# Replacements in a nanobody directed at a Mucorales C2 domain-containing protein

Target, a C2 domain-containing protein from Mucorales: MFSSHNNPEGILHVTIVEARKLKGEDLIGKNDPYVEFWIDSKYKQRTKELSNTNNPVFNQTFTFPLSQGSSDHKIHFTVLDKDLVGSDKIGEVTVDFADIIQQNRPVDEWYKITGKTGLRSHGELRLAISFVHQQPY

Starting nanobody (the binder), numbered sequentially rather than by an antibody scheme: DVQLVESGGGLVQPGGSLRLSCAASESIAKMGFMAWYRQGPGEQRELVAVIWRSGRTFYADSVKGRFTISRDNAKNMVYLLMSNLRPEDTAVYYCNRVQAEPWGQGTQVTVSS

Co-folded model of the target and the binder:
Amino acid sequence: MFSSHNNPEGILHVTIVEARKLKGEDLIGKNDPYVEFWIDSKYKQRTKELSNTNNPVFNQTFTFPLSQGSSDHKIHFTVLDKDLVGSDKIGEVTVDFADIIQQNRPVDEWYKITGKTGLRSHGELRLAISFVHQQPY
Amino acid sequence: DVQLVESGGGLVQPGGSLRLSCAASESIAKMGFMAWYRQGPGEQRELVAVIWRSGRTFYADSVKGRFTISRDNAKNMVYLLMSNLRPEDTAVYYCNRVQAEPWGQGTQVTVSS
Repeated sequence: MFSSHNNPEGILHVTIVEARKLKGEDLIGKNDPYVEFWIDSKYKQRTKELSNTNNPVFNQTFTFPLSQGSSDHKIHFTVLDKDLVGSDKIGEVTVDFADIIQQNRPVDEWYKITGKTGLRSHGELRLAISFVHQQPY
Repeated sequence: DVQLVESGGGLVQPGGSLRLSCAASESIAKMGFMAWYRQGPGEQRELVAVIWRSGRTFYADSVKGRFTISRDNAKNMVYLLMSNLRPEDTAVYYCNRVQAEPWGQGTQVTVSS
């Protein structure tokens, strides 16, 4: 029986391209959005925040080295609105990258940003994700 | 919990060279990878180079051909040999065995005329 979660050595490339139609809980005004993301929640990274927009363009690329035999296959994104006293969560996206690795198939897709209940649209996040294997000949 | 201490940074002219060192408090031989990251002024930390347990390496496009990562398992050391340095290479450089906390204090590299 083959394991579906044993990663090869390589680099996961994640570009947080843009978001659109962002809607926080109060629905009023424009957000100061940024994206926090992680494979392991102890080790979060984030984009720069952009000011006064519900359609931010981030175009930031991040990299995650993977060890041979790693079972990691999900990357989590939280879209937040920065304000004067902290940040409010707009919503989340989770992407399973196992097939990107196994089939060597990059993606560039819009993902629905969901809240806790999943009942209301909070906008969409465009992510480009690819994997570079480190088992070349 | 592994302690990692970066050293070897400094002020260097464009075109110059430096070798950074990363001393580990425990054996690095079994770690899946060791990597160098850097953070420039006002920027997020970015991956620069990786060396896997297998010995394979990876370099960011911005440093490929100019930087060489290596390790000495017997001394528990990881190195970054930087050559043909450019002002854009100015950053605090960090080594790590994971993509995460804890980060060391790093070592400052400044490339300036």

Nothing was tested experimentally; all structures and effects on binding were computed.

## G32S, F58N and Q99L

In the starting design, the initial baseline, Gly32 (CDR1) grazed target Ser67, Phe58 (CDR2) rested against target Ile11, and Gln99 (CDR3) had no stable contact. With G32S, F58N and Q99L, the binder was predicted to rank far below the baseline. No reliable pose emerged. Polar asparagine may have suited Ile11 poorly, but the replacements could not be judged separately.

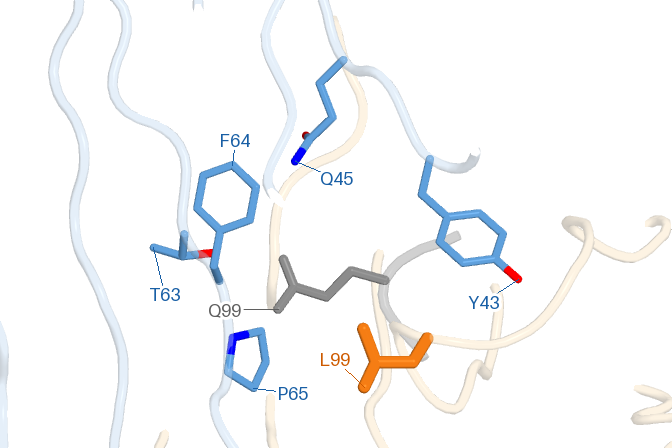
Q99L near target Tyr43, Phe64 and Pro65, overlaid on the baseline pose, with the old side chain gray, the new one orange and target residues blue. These views use one predicted model apiece and draw its polar contacts as dashes; the description keeps to bonds found in a majority of the models.

## W52I

Binder Trp52 (CDR2) lay against target Glu9, Gly10, Ile11 and Gln134 and hydrogen-bonded to the backbone of target Leu66. Our model suggested that W52I severely hindered recognition. The candidate could not be placed with confidence, perhaps because a branched aliphatic side chain could not cover the same surface as a flat ring.

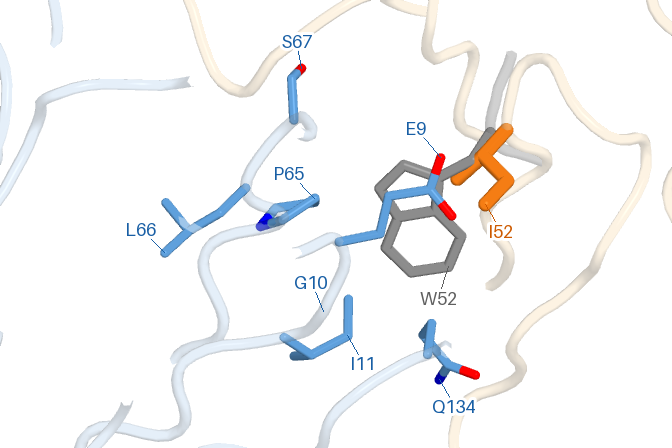
W52I near target Glu9, Gly10, Ile11 and Gln134, overlaid on the baseline pose.

## S54V

Binder Ser54 (CDR2) formed a hydrogen bond with target Glu9. The S54V variant looked like a worse binder than the baseline in the predictions. Its pose was uncertain, plausibly because valine had no hydroxyl to offer the acidic side chain.

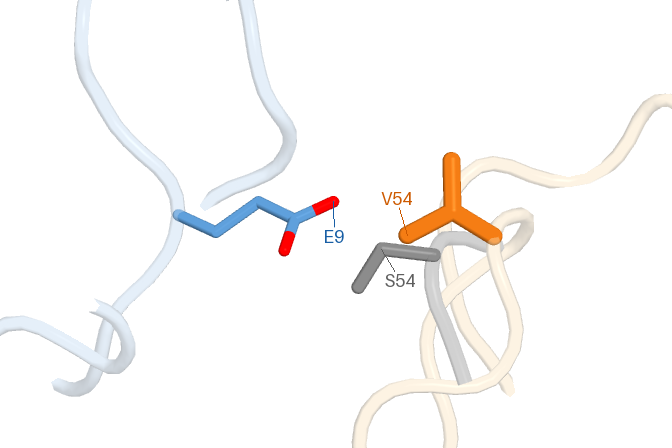
S54V beside target Glu9.

## W52K

Lysine replaced binder Trp52, the ring spanning target Glu9 to Ile11 and Gln134. With W52K, the binder was expected to rank far below the baseline. No dependable pose was found. A possible charge pairing with Glu9 apparently did not make up for the lost aromatic surface.

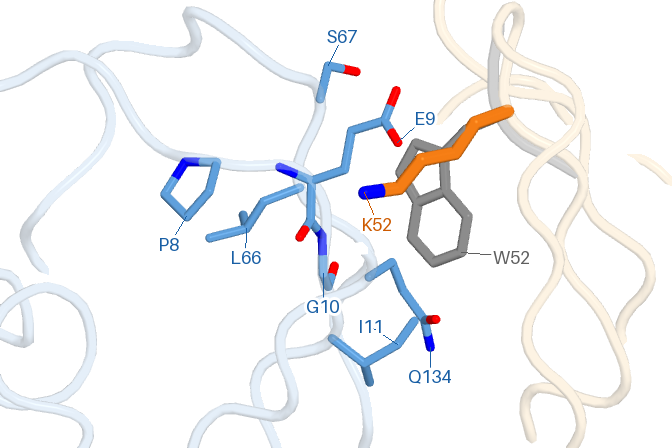
W52K near target Glu9, Ile11 and Gln134, overlaid on the baseline pose.

## F33S

Binder Phe33 (CDR1) packed against target Pro65. Our model suggested that F33S greatly enhanced recognition, and this candidate became the baseline.

Ser33 only brushed target Glu9 and Ser67, but the pose shifted. Binder Gln44 gained contact with target Gln45, binder Leu47 made a backbone hydrogen bond to target Tyr43, and binder Val98 reached target Pro65. The salt bridge between binder Arg56 and target Glu9 was lost. Removing the bulky ring probably let the nanobody settle into a better overall fit.

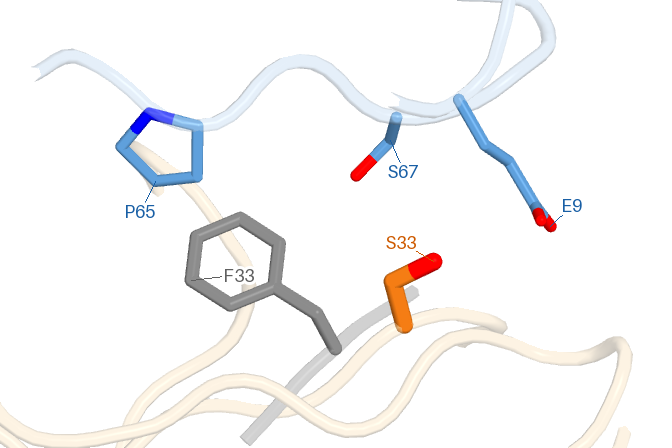
F33S near target Glu9, Pro65 and Ser67.

## W52F

Binder Trp52 still covered target Glu9 to Ile11 and Gln134 and bonded to the target's Leu66 backbone. In the model, the W52F variant looked like a worse binder than the baseline. Phe52 kept the packing, and binder Ala100 gained contact with target Asp40. The Leu66 hydrogen bond disappeared, however, and phenylalanine's lack of a ring NH was the likely cost.

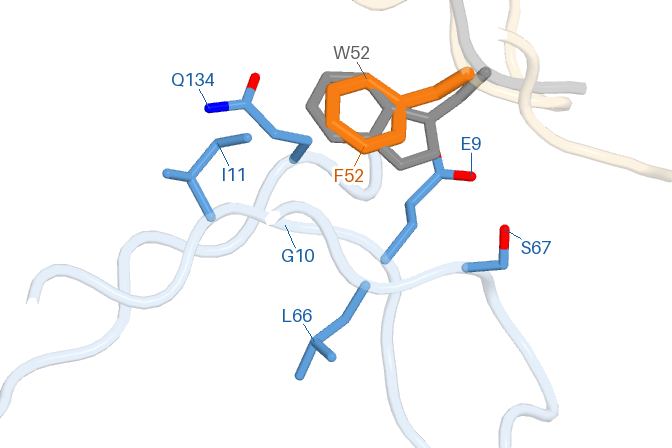
W52F among target Glu9, Gly10, Ile11, Leu66 and Gln134.

## V98D

Binder Val98 (CDR3) sat against target Pro65, Leu66 and Ser67. With V98D, the predicted ranking fell far below the baseline. The complex could not be modelled reliably. In this background, a charge may have been costly where a nonpolar side chain had packed.

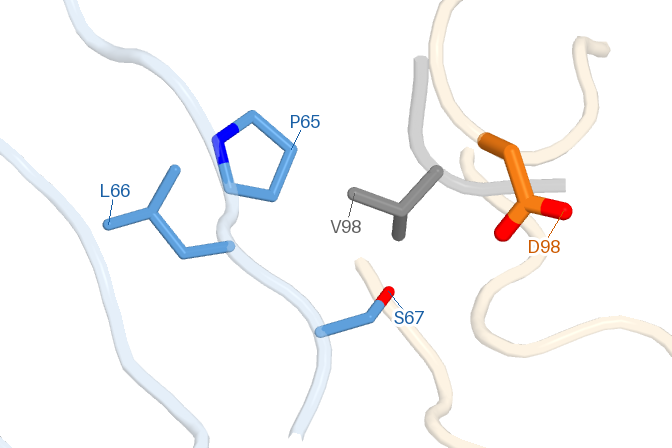
V98D beside target Pro65, Leu66 and Ser67.

## W52V

Valine took the place of binder Trp52 over target Glu9 to Ile11 and Gln134. Our model suggested that W52V strongly impaired recognition. As with isoleucine and lysine, no trustworthy pose resulted, reinforcing the inference that this surface needed an aromatic ring.

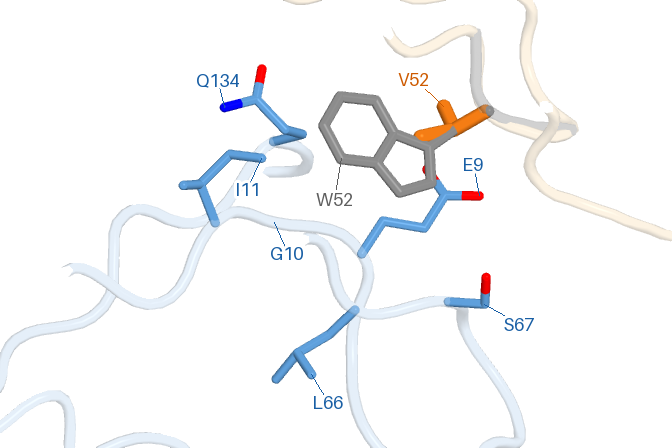
W52V near target Glu9, Gly10, Ile11 and Gln134, overlaid on the baseline pose.

## S33L, W52F and V98D

Binder Ser33 lightly touched target Glu9 and Ser67, Trp52 held its usual patch and backbone bond, and Val98 lay along target Pro65 to Ser67. The S33L/W52F/V98D variant looked like a better binder in the predictions and became the baseline.

Leu33 packed against target Glu9, Pro65, Leu66 and Ser67, with a backbone hydrogen bond to Glu9. Phe52 retained the aromatic packing without the Leu66 bond, and Asp98 hydrogen-bonded to the side chain and backbone of target Ser67. W52F and V98D had each been unfavorable alone, so context mattered. Leucine may have taken over valine's nonpolar role, freeing aspartate for polar contacts, although S33L was never examined alone.

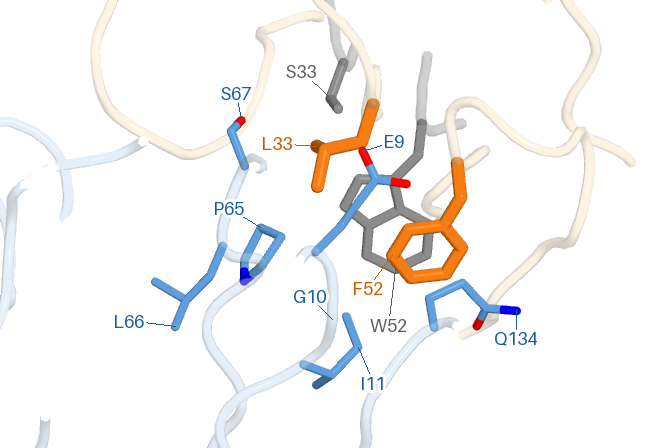
W52F and S33L near target Glu9 to Ile11 and Pro65 to Ser67.

## L33R, F52Y and F58I

Binder Leu33 contacted target Glu9 and Pro65 to Ser67, Phe52 covered target Glu9 to Ile11 and Gln134, and Phe58 met target Ile11. With L33R, F52Y and F58I, the binder was predicted to rank far below the baseline. Its placement was unreliable. An added charge, an added hydroxyl or a lost ring could each have disturbed the packing.

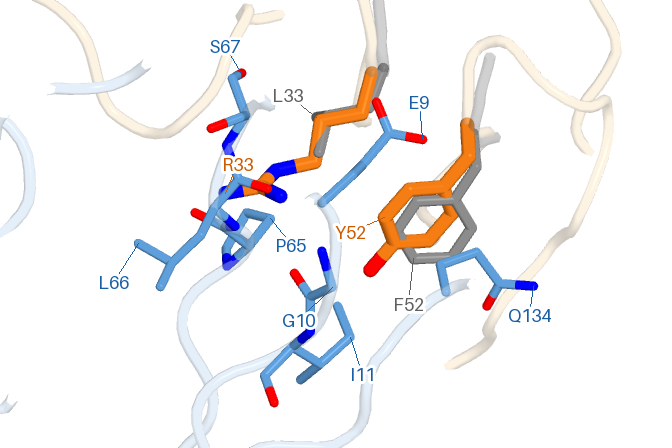
L33R and F52Y near target Glu9 to Ile11 and Pro65 to Ser67, overlaid on the baseline pose.

## G55A, R56F and Q99Y

In CDR2, Gly55 grazed target Tyr137 and Arg56 lay against target Gln134 and Tyr137. Binder Gln99 touched target Tyr43 and hydrogen-bonded to the target's Pro65 backbone. Our model suggested that G55A, R56F and Q99Y together hindered recognition.

Ala55 had no stable contact, and Phe56 kept only Gln134. Tyr99 preserved the hydrogen bond and packed against target Ile39, Asp40, Tyr43, Phe64 and Pro65. The broader CDR3 contact thus brought no net benefit, and no single replacement could be blamed.

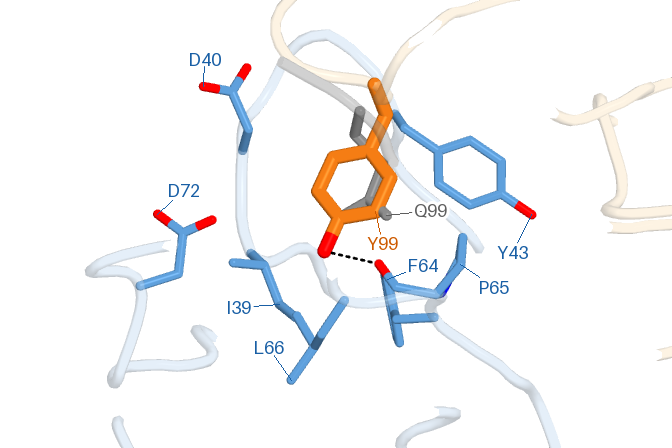
Q99Y among target Ile39, Asp40, Tyr43, Phe64 and Pro65.

## R56S

Binder Arg56 rested on target Gln134 and Tyr137. In the model, the R56S variant looked like neither a better nor a worse binder, and the baseline was kept. Ser56 retained only the Gln134 contact, suggesting that arginine's length and charge contributed little here.

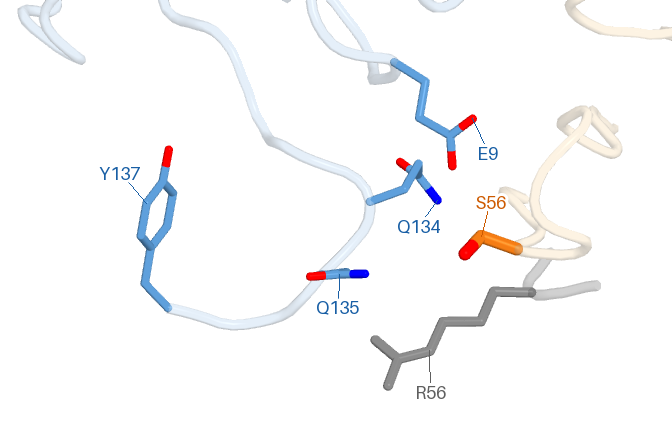
R56S near target Gln134 and Tyr137.

## M31R, R53Y and R56E

Binder Met31 (CDR1) had no persistent contact, Arg53 (CDR2) made a backbone hydrogen bond to target Glu9, and Arg56 touched target Gln134 and Tyr137. With M31R, R53Y and R56E, the binder was expected to rank far below the baseline.

Arg31 also made no lasting contact, Tyr53 kept the backbone bond, and Glu56 only skimmed Gln134. These modest changes did not explain the drop, though removing two positive charges and adding a negative one near Glu9 may have contributed.

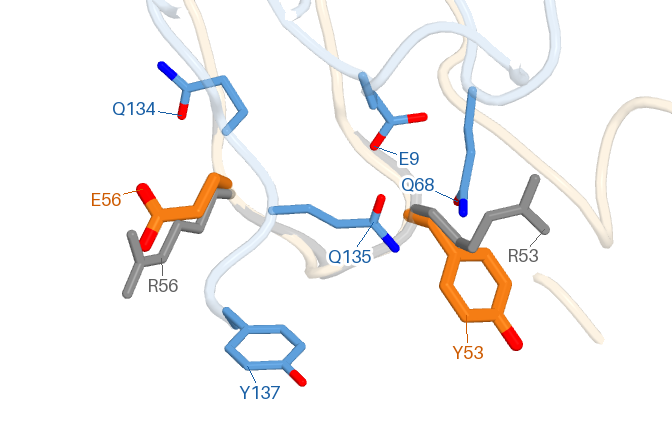
R56E and R53Y near target Glu9, Gln134 and Tyr137.

## A100L

Binder Ala100 (CDR3) made only glancing contact with target Asp40 and Lys42. Our model suggested that A100L enhanced recognition, and it was carried into the baseline. Leu100 packed against target Asp40, Lys42 and Tyr43. The longer side chain probably filled space beside the tyrosine ring and the aliphatic part of the lysine.

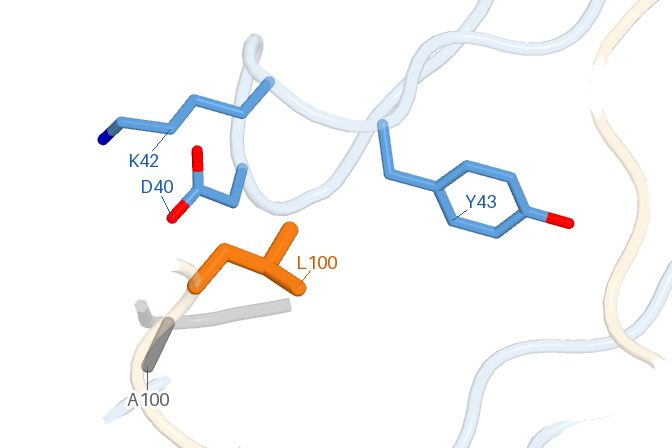
A100L beside target Asp40, Lys42 and Tyr43.

## R53K

In this baseline, binder Arg53 scarcely touched target Glu9. The R53K variant looked about equal to the baseline in predicted binding and was not adopted. Lys53 was similarly peripheral, and binder Asp98 lost its packing against target Ser67. Conserving a long, positive side chain may have sufficed.

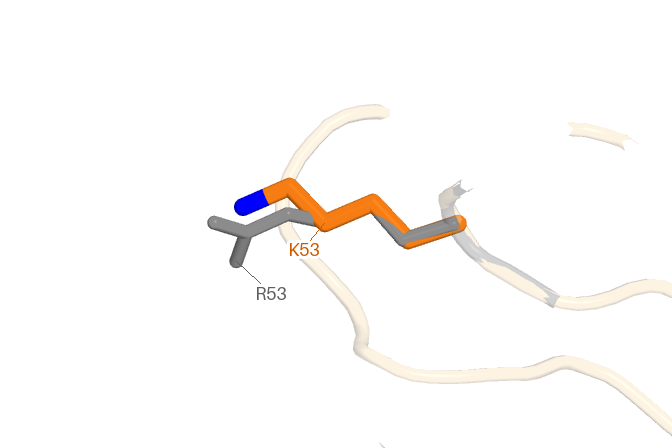
R53K, with no target residue close enough to be drawn.

## F58I

Binder Phe58 packed against target Ile11. With F58I, the predicted ranking dropped far below the baseline. No convincing pose remained. Since isoleucine is also nonpolar, the ring's shape and reach probably mattered, consistent with the earlier combinations that removed it.

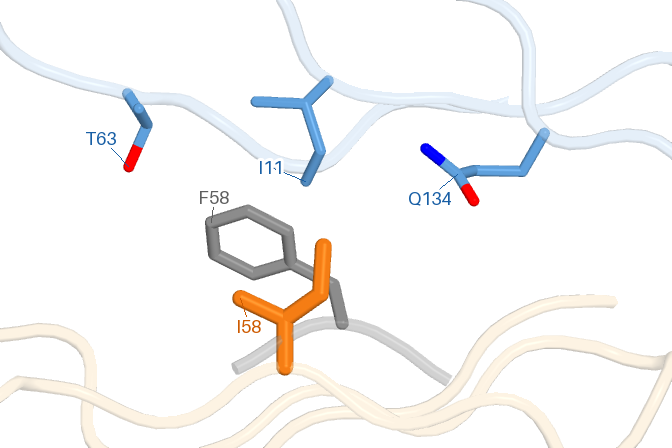
F58I near target Ile11, Thr63 and Gln134.

## R53S

Serine replaced binder Arg53, which lay at the edge of contact with target Glu9. Our model suggested that R53S severely hindered recognition.

Ser53 formed backbone and side-chain hydrogen bonds to Glu9, and binder Leu33, Gln44 and Asp98 gained packing against target Glu9, Arg46 and Leu66, respectively. However, binder Ser54 lost its Glu9 bond, binder Arg45 left target Tyr43, and binder Val50 left target Pro65. Taken with the lysine and tyrosine candidates, this suggested that a positive charge near Glu9 helped even with little direct contact.

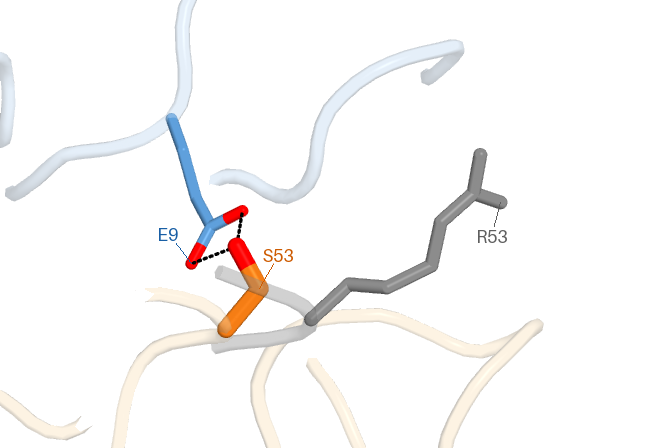
R53S beside target Glu9.

## The best design

The best design carried F33L, W52F, V98D and A100L. It was predicted to bind far better than the starting nanobody, with a confidently modelled interface.

Final sequence: DVQLVESGGGLVQPGGSLRLSCAASESIAKMGLMAWYRQGPGEQRELVAVIFRSGRTFYADSVKGRFTISRDNAKNMVYLLMSNLRPEDTAVYYCNRDQLEPWGQGTQVTVSS

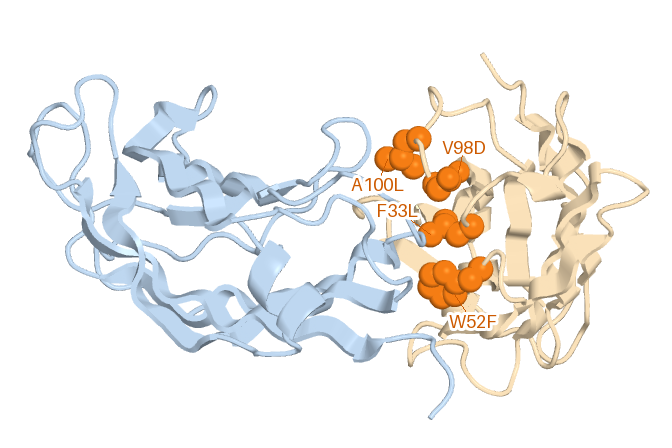
The whole final complex, with the target pale blue, the binder pale orange and side chains differing from the start as orange spheres.

## What the predictions favored

Around target Glu9 to Ile11, the predictions favored aromatic rings at binder positions 52 and 58, serine at 54 for hydrogen bonding, and arginine or lysine at 53. Binder position 56 tolerated shortening to serine.

Along target Pro65 to Ser67, serine was preferable to phenylalanine at binder position 33, and the best combination joined Leu33 with Phe52 and Asp98. Beside target Asp40, Lys42 and Tyr43, leucine was favored over alanine at binder position 100. Binder Tyr37, Gln44, Arg45, Leu47 and Trp103 contacted the target's Lys42 to Arg46 loop, and binder Leu47 and Val50 met target Pro65, but none of these framework or CDR2 residues was varied.

The predictions argued against non-aromatic side chains at binder positions 52 and 58, valine at 54, losing the charge at 53, and introducing W52F or V98D alone alongside Ser33. Extra contacts did not by themselves signal better predicted binding.